The target is an Ariadne domain-containing protein from Acariformes, possibly just one domain of it.

Target sequence: MNAREALKKYLFYYERWENHARSLRLEAQTLEQIKTRIHEKVMSNKGTWIDWQYLLDAASLLAKCRYTLQYTYPYAYYMESSRKQLFEYQQAQLEAEIENLSWKIERAETTDRGELENQMDIAEKRRSTLLKDFLSS

Starting nanobody, numbered sequentially along the chain: QVQLQESGGGLVQSGGSLRLSCAASRNLSDLFLMGWYRQAPGNQRELVASIAGDGSTDYVDSVKGRFTISRDIAENTVYLQMNSLNPEDTAVYYCKGIFRSGPGLLAYWGKGTQVTVSS

Folding the sequences together gives this model.
């Protein structure tokens, strides 16, 4: 593999794959912080665990979406050019929805529950669309 | 290189049940996505059900409520429980596994198992 090809692979997918792997590790810490905050609310009689479960569901979905997105970069690198433009459009849509979901989770104290759940639905639909592409060949 | 082996097919009467197995030679902890497909004579191979590495499942409308995809990581096997079978379910069933390999993905197909549903 010559230096041009190695740089191309790095820029196209390896760096992005690695960056999302790092983000997943950091978001695992956020999940534990969410569990702690829910525990505190339940112990202070500010609802039951079920009342706050949607935050755990949101964090779980973010992780699933980011894990799926992480592997879209190597998948797209080897994809036939005829399919690549549509796939990368869908990839970019999931990227945007992940960042929006991440932002809302980080600000859960001030984020409307309905807005968060709407964002979860959008992100899951984007993730499902990309997963179906992995299975079509 | 990974080998996938389907089993559990056979002849069953309409309304009956079968459980298909897709045994992998590689650790399912590396599984990114697995799909069950079927191909009836004269038709294209079609996706029936899928399971992601995180356990998320999806089904085509024609099998929802009748088929259940599941996995056993310890046995390195993915299952397709098929209930309420009808003659339209008659096909060769294949599994396709997509496994992580470093930052990449590698896809493998099984050889298929015949399912025949008699009226």
């Amino acid at each position: 593999m010559n230096a041009r090809e190695a740089l191309k692979k790095y820029l196209f997918y390896y760096e992005r794959w690695e960056n999302h792997a790092r983000s997943l590790r950091l978001e695992a810490q956020t999940l534990e912080q969410i569990k702690t905050r829910i525990h505190e609310k339940v112990m202070s009689n500010k609802g039951t665990w079920i009342d706050w479960q949607y935050l755990l569901d949101a964090a779980s979905l973010l992780a699933k979406c980011r894990y799926t997105l992480q592997y879209t970069y190597p998948y797209a690198y080897y994809m036939e050019s005829s399919r690549k433009q549509l796939f990368e459009y869908q990839q970019a849509q999931l990227e945007a929805e992940i960042e929006n979901l991440s932002w809302k989770i980080e600000r859960a104290e001030t984020t409307d529950r309905g807005e968060l759940e709407n964002q979860m639905d959008i992100a899951e639909k984007r993730r499902s669309t990309l997963l179906k592409d992995f299975l079509s060949s | 290189q990974v080998q996938l082996q389907e089993s559990g097919g056979g002849l069953v009467q309409s309304g009956g049940s079968l459980r298909l197995s897709c045994a992998a030679s590689r650790n399912l902890s590396d599984l990114f996505l697995m799909g069950w497909y079927r191909q009836a004579p004269g038709n294209q191979r079609e996706l029936v059900a899928s399971i992601a590495g995180d356990g998320s499942t999806d089904y085509v409308d024609s099998v929802k409520g009748r088929f259940t995809i599941s996995r056993d990581i310890a046995e390195n096997t993915v299952y397709l429980q098929m209930n309420s079978l009808n003659p339209e379910d008659t096909a060769v069933y294949y599994c396709k596994g997509i496994f992580r390999s470093g930052p990449g993905l590698l896809a493998y197909w099984g050889k298929g198992t015949q399912v025949t549903v008699s009226s």

All structures and binding effects described here are inferred by computation, and none has been measured.

Round 1 tries L33Y + M34S, and computed binding goes down sharply. The nanobody's Leu33, in CDR1, lies against the target's Leu131 and Leu135, while its neighbor Met34 only grazes Leu135. The variant cannot be placed reliably on the target. Tyrosine may be too bulky for this aliphatic patch, but the two mutations cannot be judged separately.

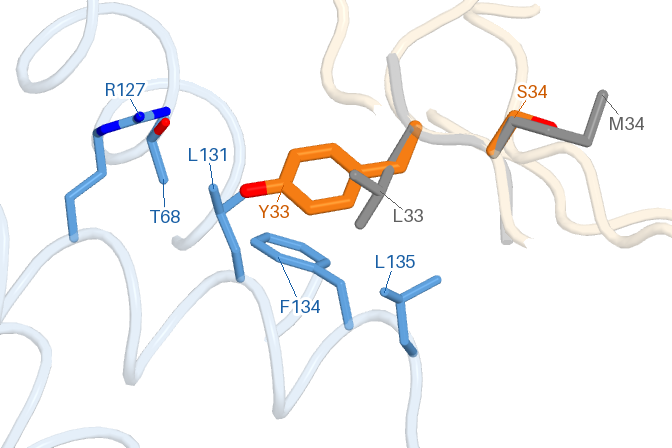
L33Y + M34S laid onto the earlier pose near target Leu131, Phe134 and Leu135, with old side chains gray, new ones orange and target residues blue. Throughout, dashed lines are the polar contacts of just the one model drawn; only those that persist from model to model count as bonds in the text.

Round 2, S56I + R100H, is a large predicted loss. Ser56 in CDR2 hydrogen-bonds to the target's Arg127, and Arg100 in CDR3 hydrogen-bonds to target Tyr67 while resting on it and Tyr71. Isoleucine has no hydroxyl to offer, and histidine has less reach than arginine. Either could matter, as no dependable binding mode emerges.

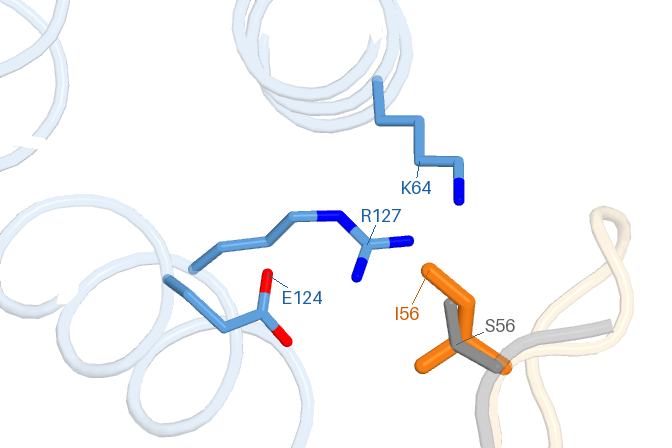
S56I with target Lys64, Glu124 and Arg127.

With F32T + G102I in round 3, the modelled interface deteriorates badly and the nanobody's placement becomes uncertain. Its Phe32, in CDR1, sits among the target's Tyr67, Thr68, Tyr71 and Phe134, a largely aromatic site that threonine probably cannot fill. Gly102 in CDR3 only brushes target Trp17 and Tyr71, but isoleucine there could crowd or stiffen the loop.

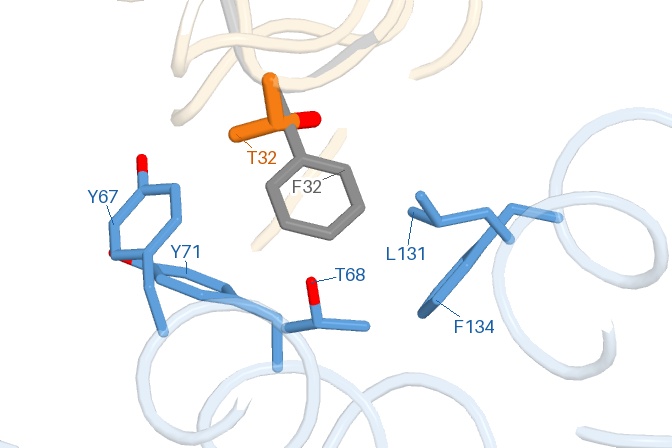
F32T laid onto the earlier pose, with target Tyr67, Thr68, Tyr71 and Phe134.

Round 4 makes L33A alone, which is predicted to bind far worse, again without a trustworthy pose. Alanine likely falls short of the target's Leu131 and Leu135, suggesting that leucine's hydrophobic reach helps anchor CDR1.

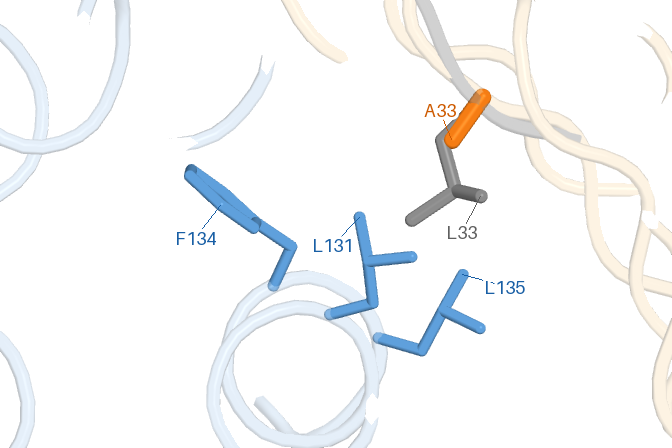
L33A laid onto the earlier pose, with target Leu131, Phe134 and Leu135.

S50T + I98A, in round 5, brings a steep predicted loss and no convincing complex. Ser50 in CDR2 hardly meets the target's Leu135, whereas Ile98 in CDR3 presses on target Phe134. Trimming that hydrophobic contact is a plausible cause, though Thr50 may contribute. The starting sequence is still the best design so far.

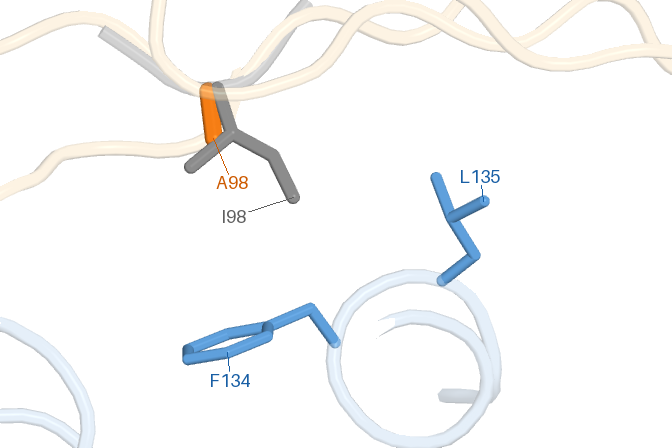
I98A laid onto the earlier pose, with target Phe134 and Leu135.

Round 6 tries G104R, and computed binding goes up. Gly104 in CDR3 only skims the target's Tyr71 and Pro74, but arginine reaches target Tyr78, where its long chain and flat guanidinium group are well suited to lying on a ring. Elsewhere, the nanobody's Lys96 gains a hydrogen bond to the backbone of target Leu135, and its Phe32 loses touch with target Thr68. This becomes the best design so far.

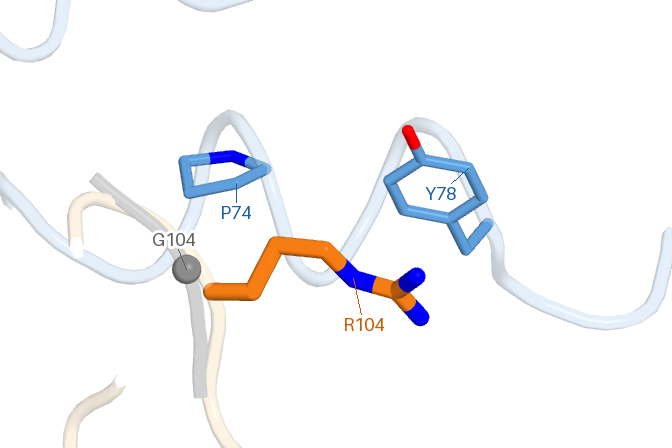
G104R with target Pro74 and Tyr78.

Round 7 adds I98L + P103F, for a predicted gain. In CDR3, Pro103 touches the target's Tyr13 and Trp17. Phenylalanine keeps both and extends to Tyr10, Tyr14, Tyr73, Pro74 and Tyr77, settling into an aromatic pocket between helices. Leu98 keeps target Phe134 but gives up Leu135. The nanobody's Phe32 picks up target Thr68 and Leu131, and its Leu105 reaches target Tyr75, although the Lys96 hydrogen bond disappears. The new ring looks like the main benefit, but neither mutation is tested alone. Both are carried forward.

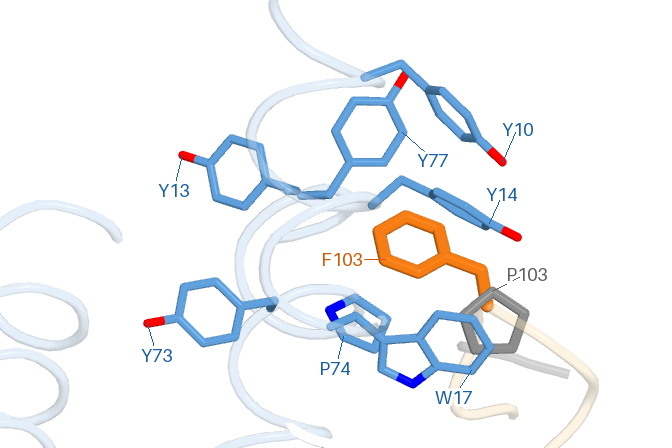
P103F with target Tyr10, Tyr13, Tyr14, Trp17, Tyr73, Pro74 and Tyr77.

The round 8 variant, F32W + F103V, is predicted to bind much worse than the best design so far. Trp32 touches the same target residues as Phe32, while Val103 retains only Tyr14, Trp17 and Pro74 of the target's pocket. The nanobody's Leu33, Arg100 and Leu105 also shed some packing. An underfilled pocket fits the result, but strain from the larger tryptophan cannot be excluded.

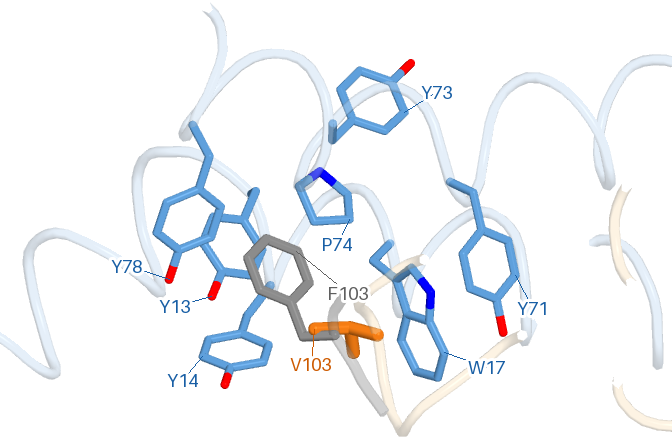
F103V with target Tyr13, Tyr14, Trp17, Tyr73 and Pro74.

In round 9, F32Y + S50T sends computed binding far down. Tyr32 gains a hydrogen bond to the backbone of the target's Thr68, but no longer packs against that residue or Leu131. Thr50 now leans on target Leu135, while the nanobody's framework Leu47 loses it, and Arg100 stops packing against target Tyr67. The new contacts seem not to repay the displaced ones, and either mutation could be responsible.

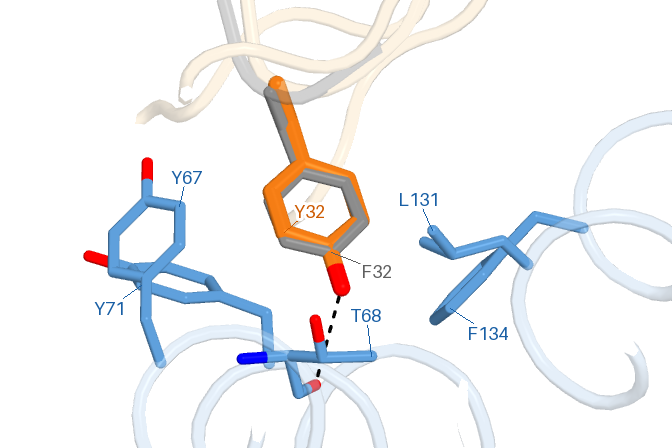
F32Y with target Tyr67, Thr68, Tyr71, Leu131 and Phe134.

Round 10 makes D54N, and the modelled interface deteriorates severely. Asp54 in CDR2 forms a salt bridge with the target's Arg127 and lies against Lys64. Neutral asparagine leaves both for target Tyr67, and the nanobody's Ser56 loses its hydrogen bond to Arg127. Phe32 gives up target Thr68 and Leu131 while gaining a backbone hydrogen bond to Tyr67. Since the two side chains are nearly the same shape, the negative charge is probably what holds CDR2 on this basic patch.

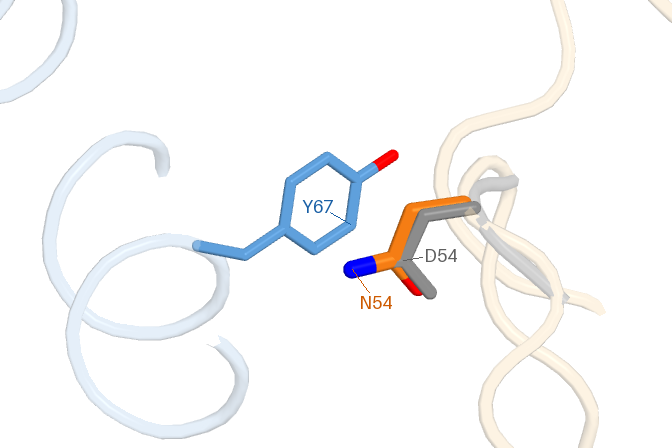
D54N beside target Tyr67, with the old binder laid onto the new pose.

F32L, in round 11, is a large predicted loss that leaves the binding mode unresolved. Leucine is still hydrophobic, but lacks the broad, flat ring that spans the target's Tyr67, Thr68, Tyr71, Leu131 and Phe134. This single mutation suggests that shape matters here as well as hydrophobicity.

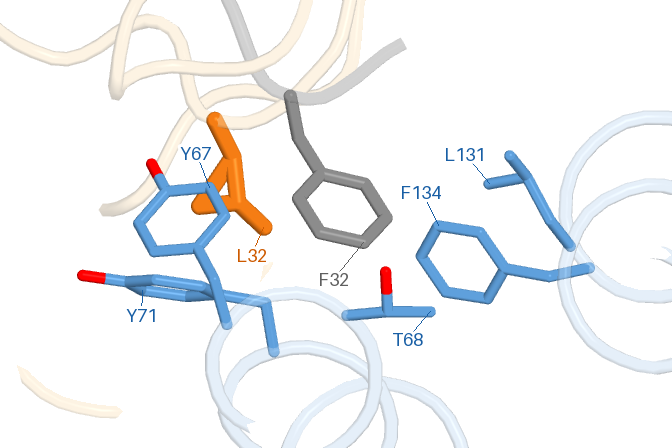
F32L with target Tyr67, Thr68, Tyr71, Leu131 and Phe134.

Round 12 combines S50K + R104H, and the result is predicted to bind far worse. The nanobody adopts a different pose. His104 trades the target's Tyr78 for Arg16, Tyr73, Gln91 and Glu95, with a hydrogen bond to Glu95, and Lys50 lands on target Trp103. Lysine may fit poorly beside target Leu135, but these contacts belong to another arrangement and do not reveal what upsets the original one.

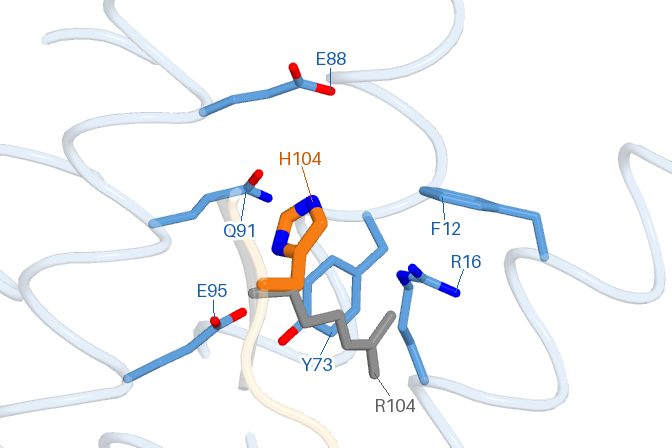
R104H with target Arg16, Tyr73, Gln91 and Glu95, the old binder laid onto the new pose.

Computed binding drops heavily with F32L + D58E in round 13, and no reliable pose is found. Asp58 in CDR2 makes a salt bridge with the target's Lys132, and glutamate keeps the charge on a longer arm. Because F32L alone already gives such a loss, this round says little about Glu58.

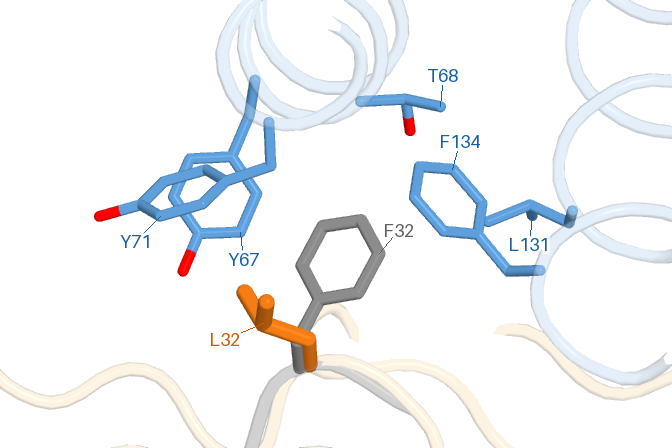
F32L laid onto the earlier pose, with target Tyr67, Thr68, Tyr71, Leu131 and Phe134.

Round 14 tests F103L, which is predicted to bind worse. Leucine holds the target's Tyr13, Tyr14 and Trp17 but misses Tyr10, Tyr73, Pro74 and Tyr77. As in the valine variant, the nanobody's Leu33, Arg100 and Leu105 lose some packing too. This isolates position 103 and supports the idea that a ring is needed to bridge both walls of the pocket.

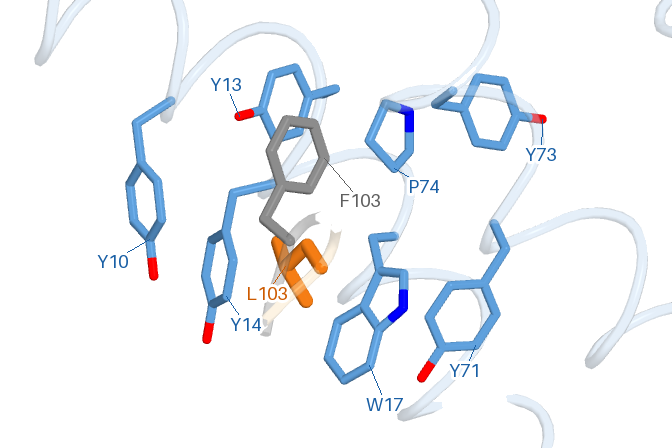
F103L with target Tyr10, Tyr13, Tyr14, Trp17, Tyr73 and Pro74.

With L98I + R100P in round 15, the modelled interface improves. Position 98 returns to isoleucine and stays on the target's Phe134. Pro100 keeps target Tyr71 but gives up arginine's hydrogen bond and packing with Tyr67, so those appear dispensable here. The nanobody's Phe103 now also reaches target Tyr78, and its Lys96 hydrogen-bonds to the backbone of target Leu135 and Ser137, while Phe32 and Leu105 let go of target Leu131 and Tyr75, respectively. Proline may hold CDR3 in a favorable shape, though the credit cannot be divided. The pair joins the best design so far.

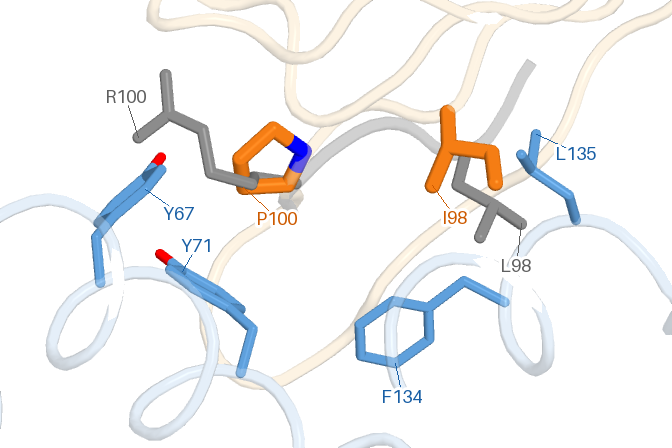
L98I + R100P with target Tyr67, Tyr71, Phe134 and Leu135.

Round 16, F103L + R104S, gives a large predicted loss. Leu103 keeps the target's Tyr10, Tyr13, Tyr14 and Trp17 but abandons the opposite wall, from Tyr73 to Tyr78. Ser104 merely grazes target Tyr71, so neither residue reaches Tyr78. Shortening both side chains probably loosens this end of CDR3.

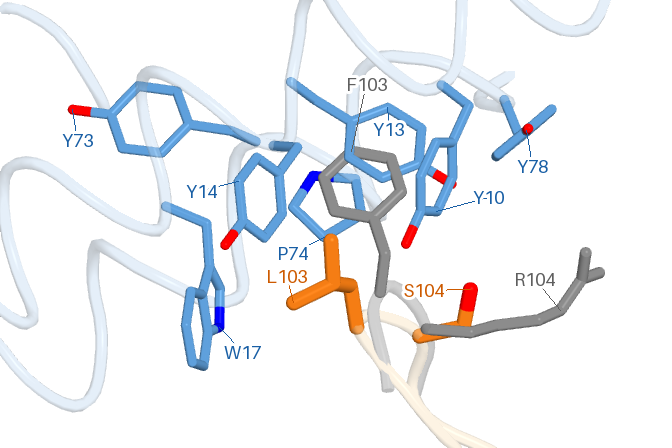
F103L + R104S with target Tyr13, Trp17, Tyr73, Pro74 and Tyr78.

The best design overall comes from round 15 and differs from the start by R100P + P103F + G104R. It is predicted to bind far better than the starting nanobody, with a confidently modelled interface.

Final sequence: QVQLQESGGGLVQSGGSLRLSCAASRNLSDLFLMGWYRQAPGNQRELVASIAGDGSTDYVDSVKGRFTISRDIAENTVYLQMNSLNPEDTAVYYCKGIFPSGFRLLAYWGKGTQVTVSS

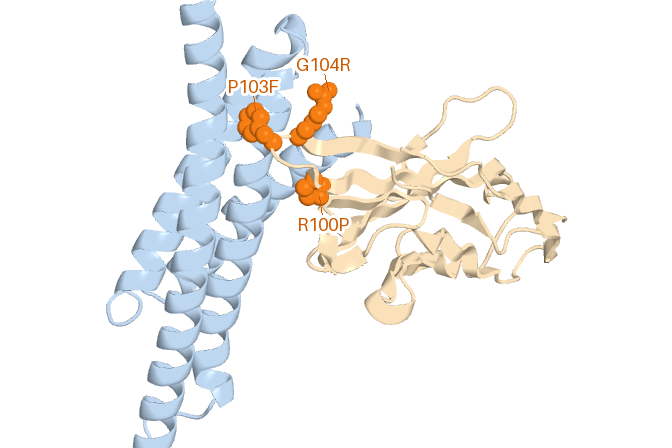
The whole final complex, with the target pale blue, the binder pale orange and the side chains that differ from the start as orange spheres.

For this target, the predictions favor aromatic rings at two nanobody positions: Phe32 among the target's Tyr67, Tyr71 and Phe134, and Phe103 in the pocket running from Tyr10 and Trp17 across to Tyr73 and Tyr78. Around them, they favor Leu33 on target Leu131 and Leu135, isoleucine or leucine at 98 on Phe134, and a long side chain such as Arg104 on Tyr78. Pro100 on target Tyr71 does well when paired with Ile98.

On the polar side, the predictions favor an acidic Asp54 facing the target's Arg127. The best design also keeps Ser56 on Arg127, Asp58 on target Lys132 and Lys96 on the target's C-terminal backbone, though none is tested alone. The clearest things to avoid are leucine at 32 or 103, alanine at 33 and a neutral asparagine at 54. Larger rings at 32 and replacements for Ser50 also fare poorly in the models, but are only tried alongside other mutations.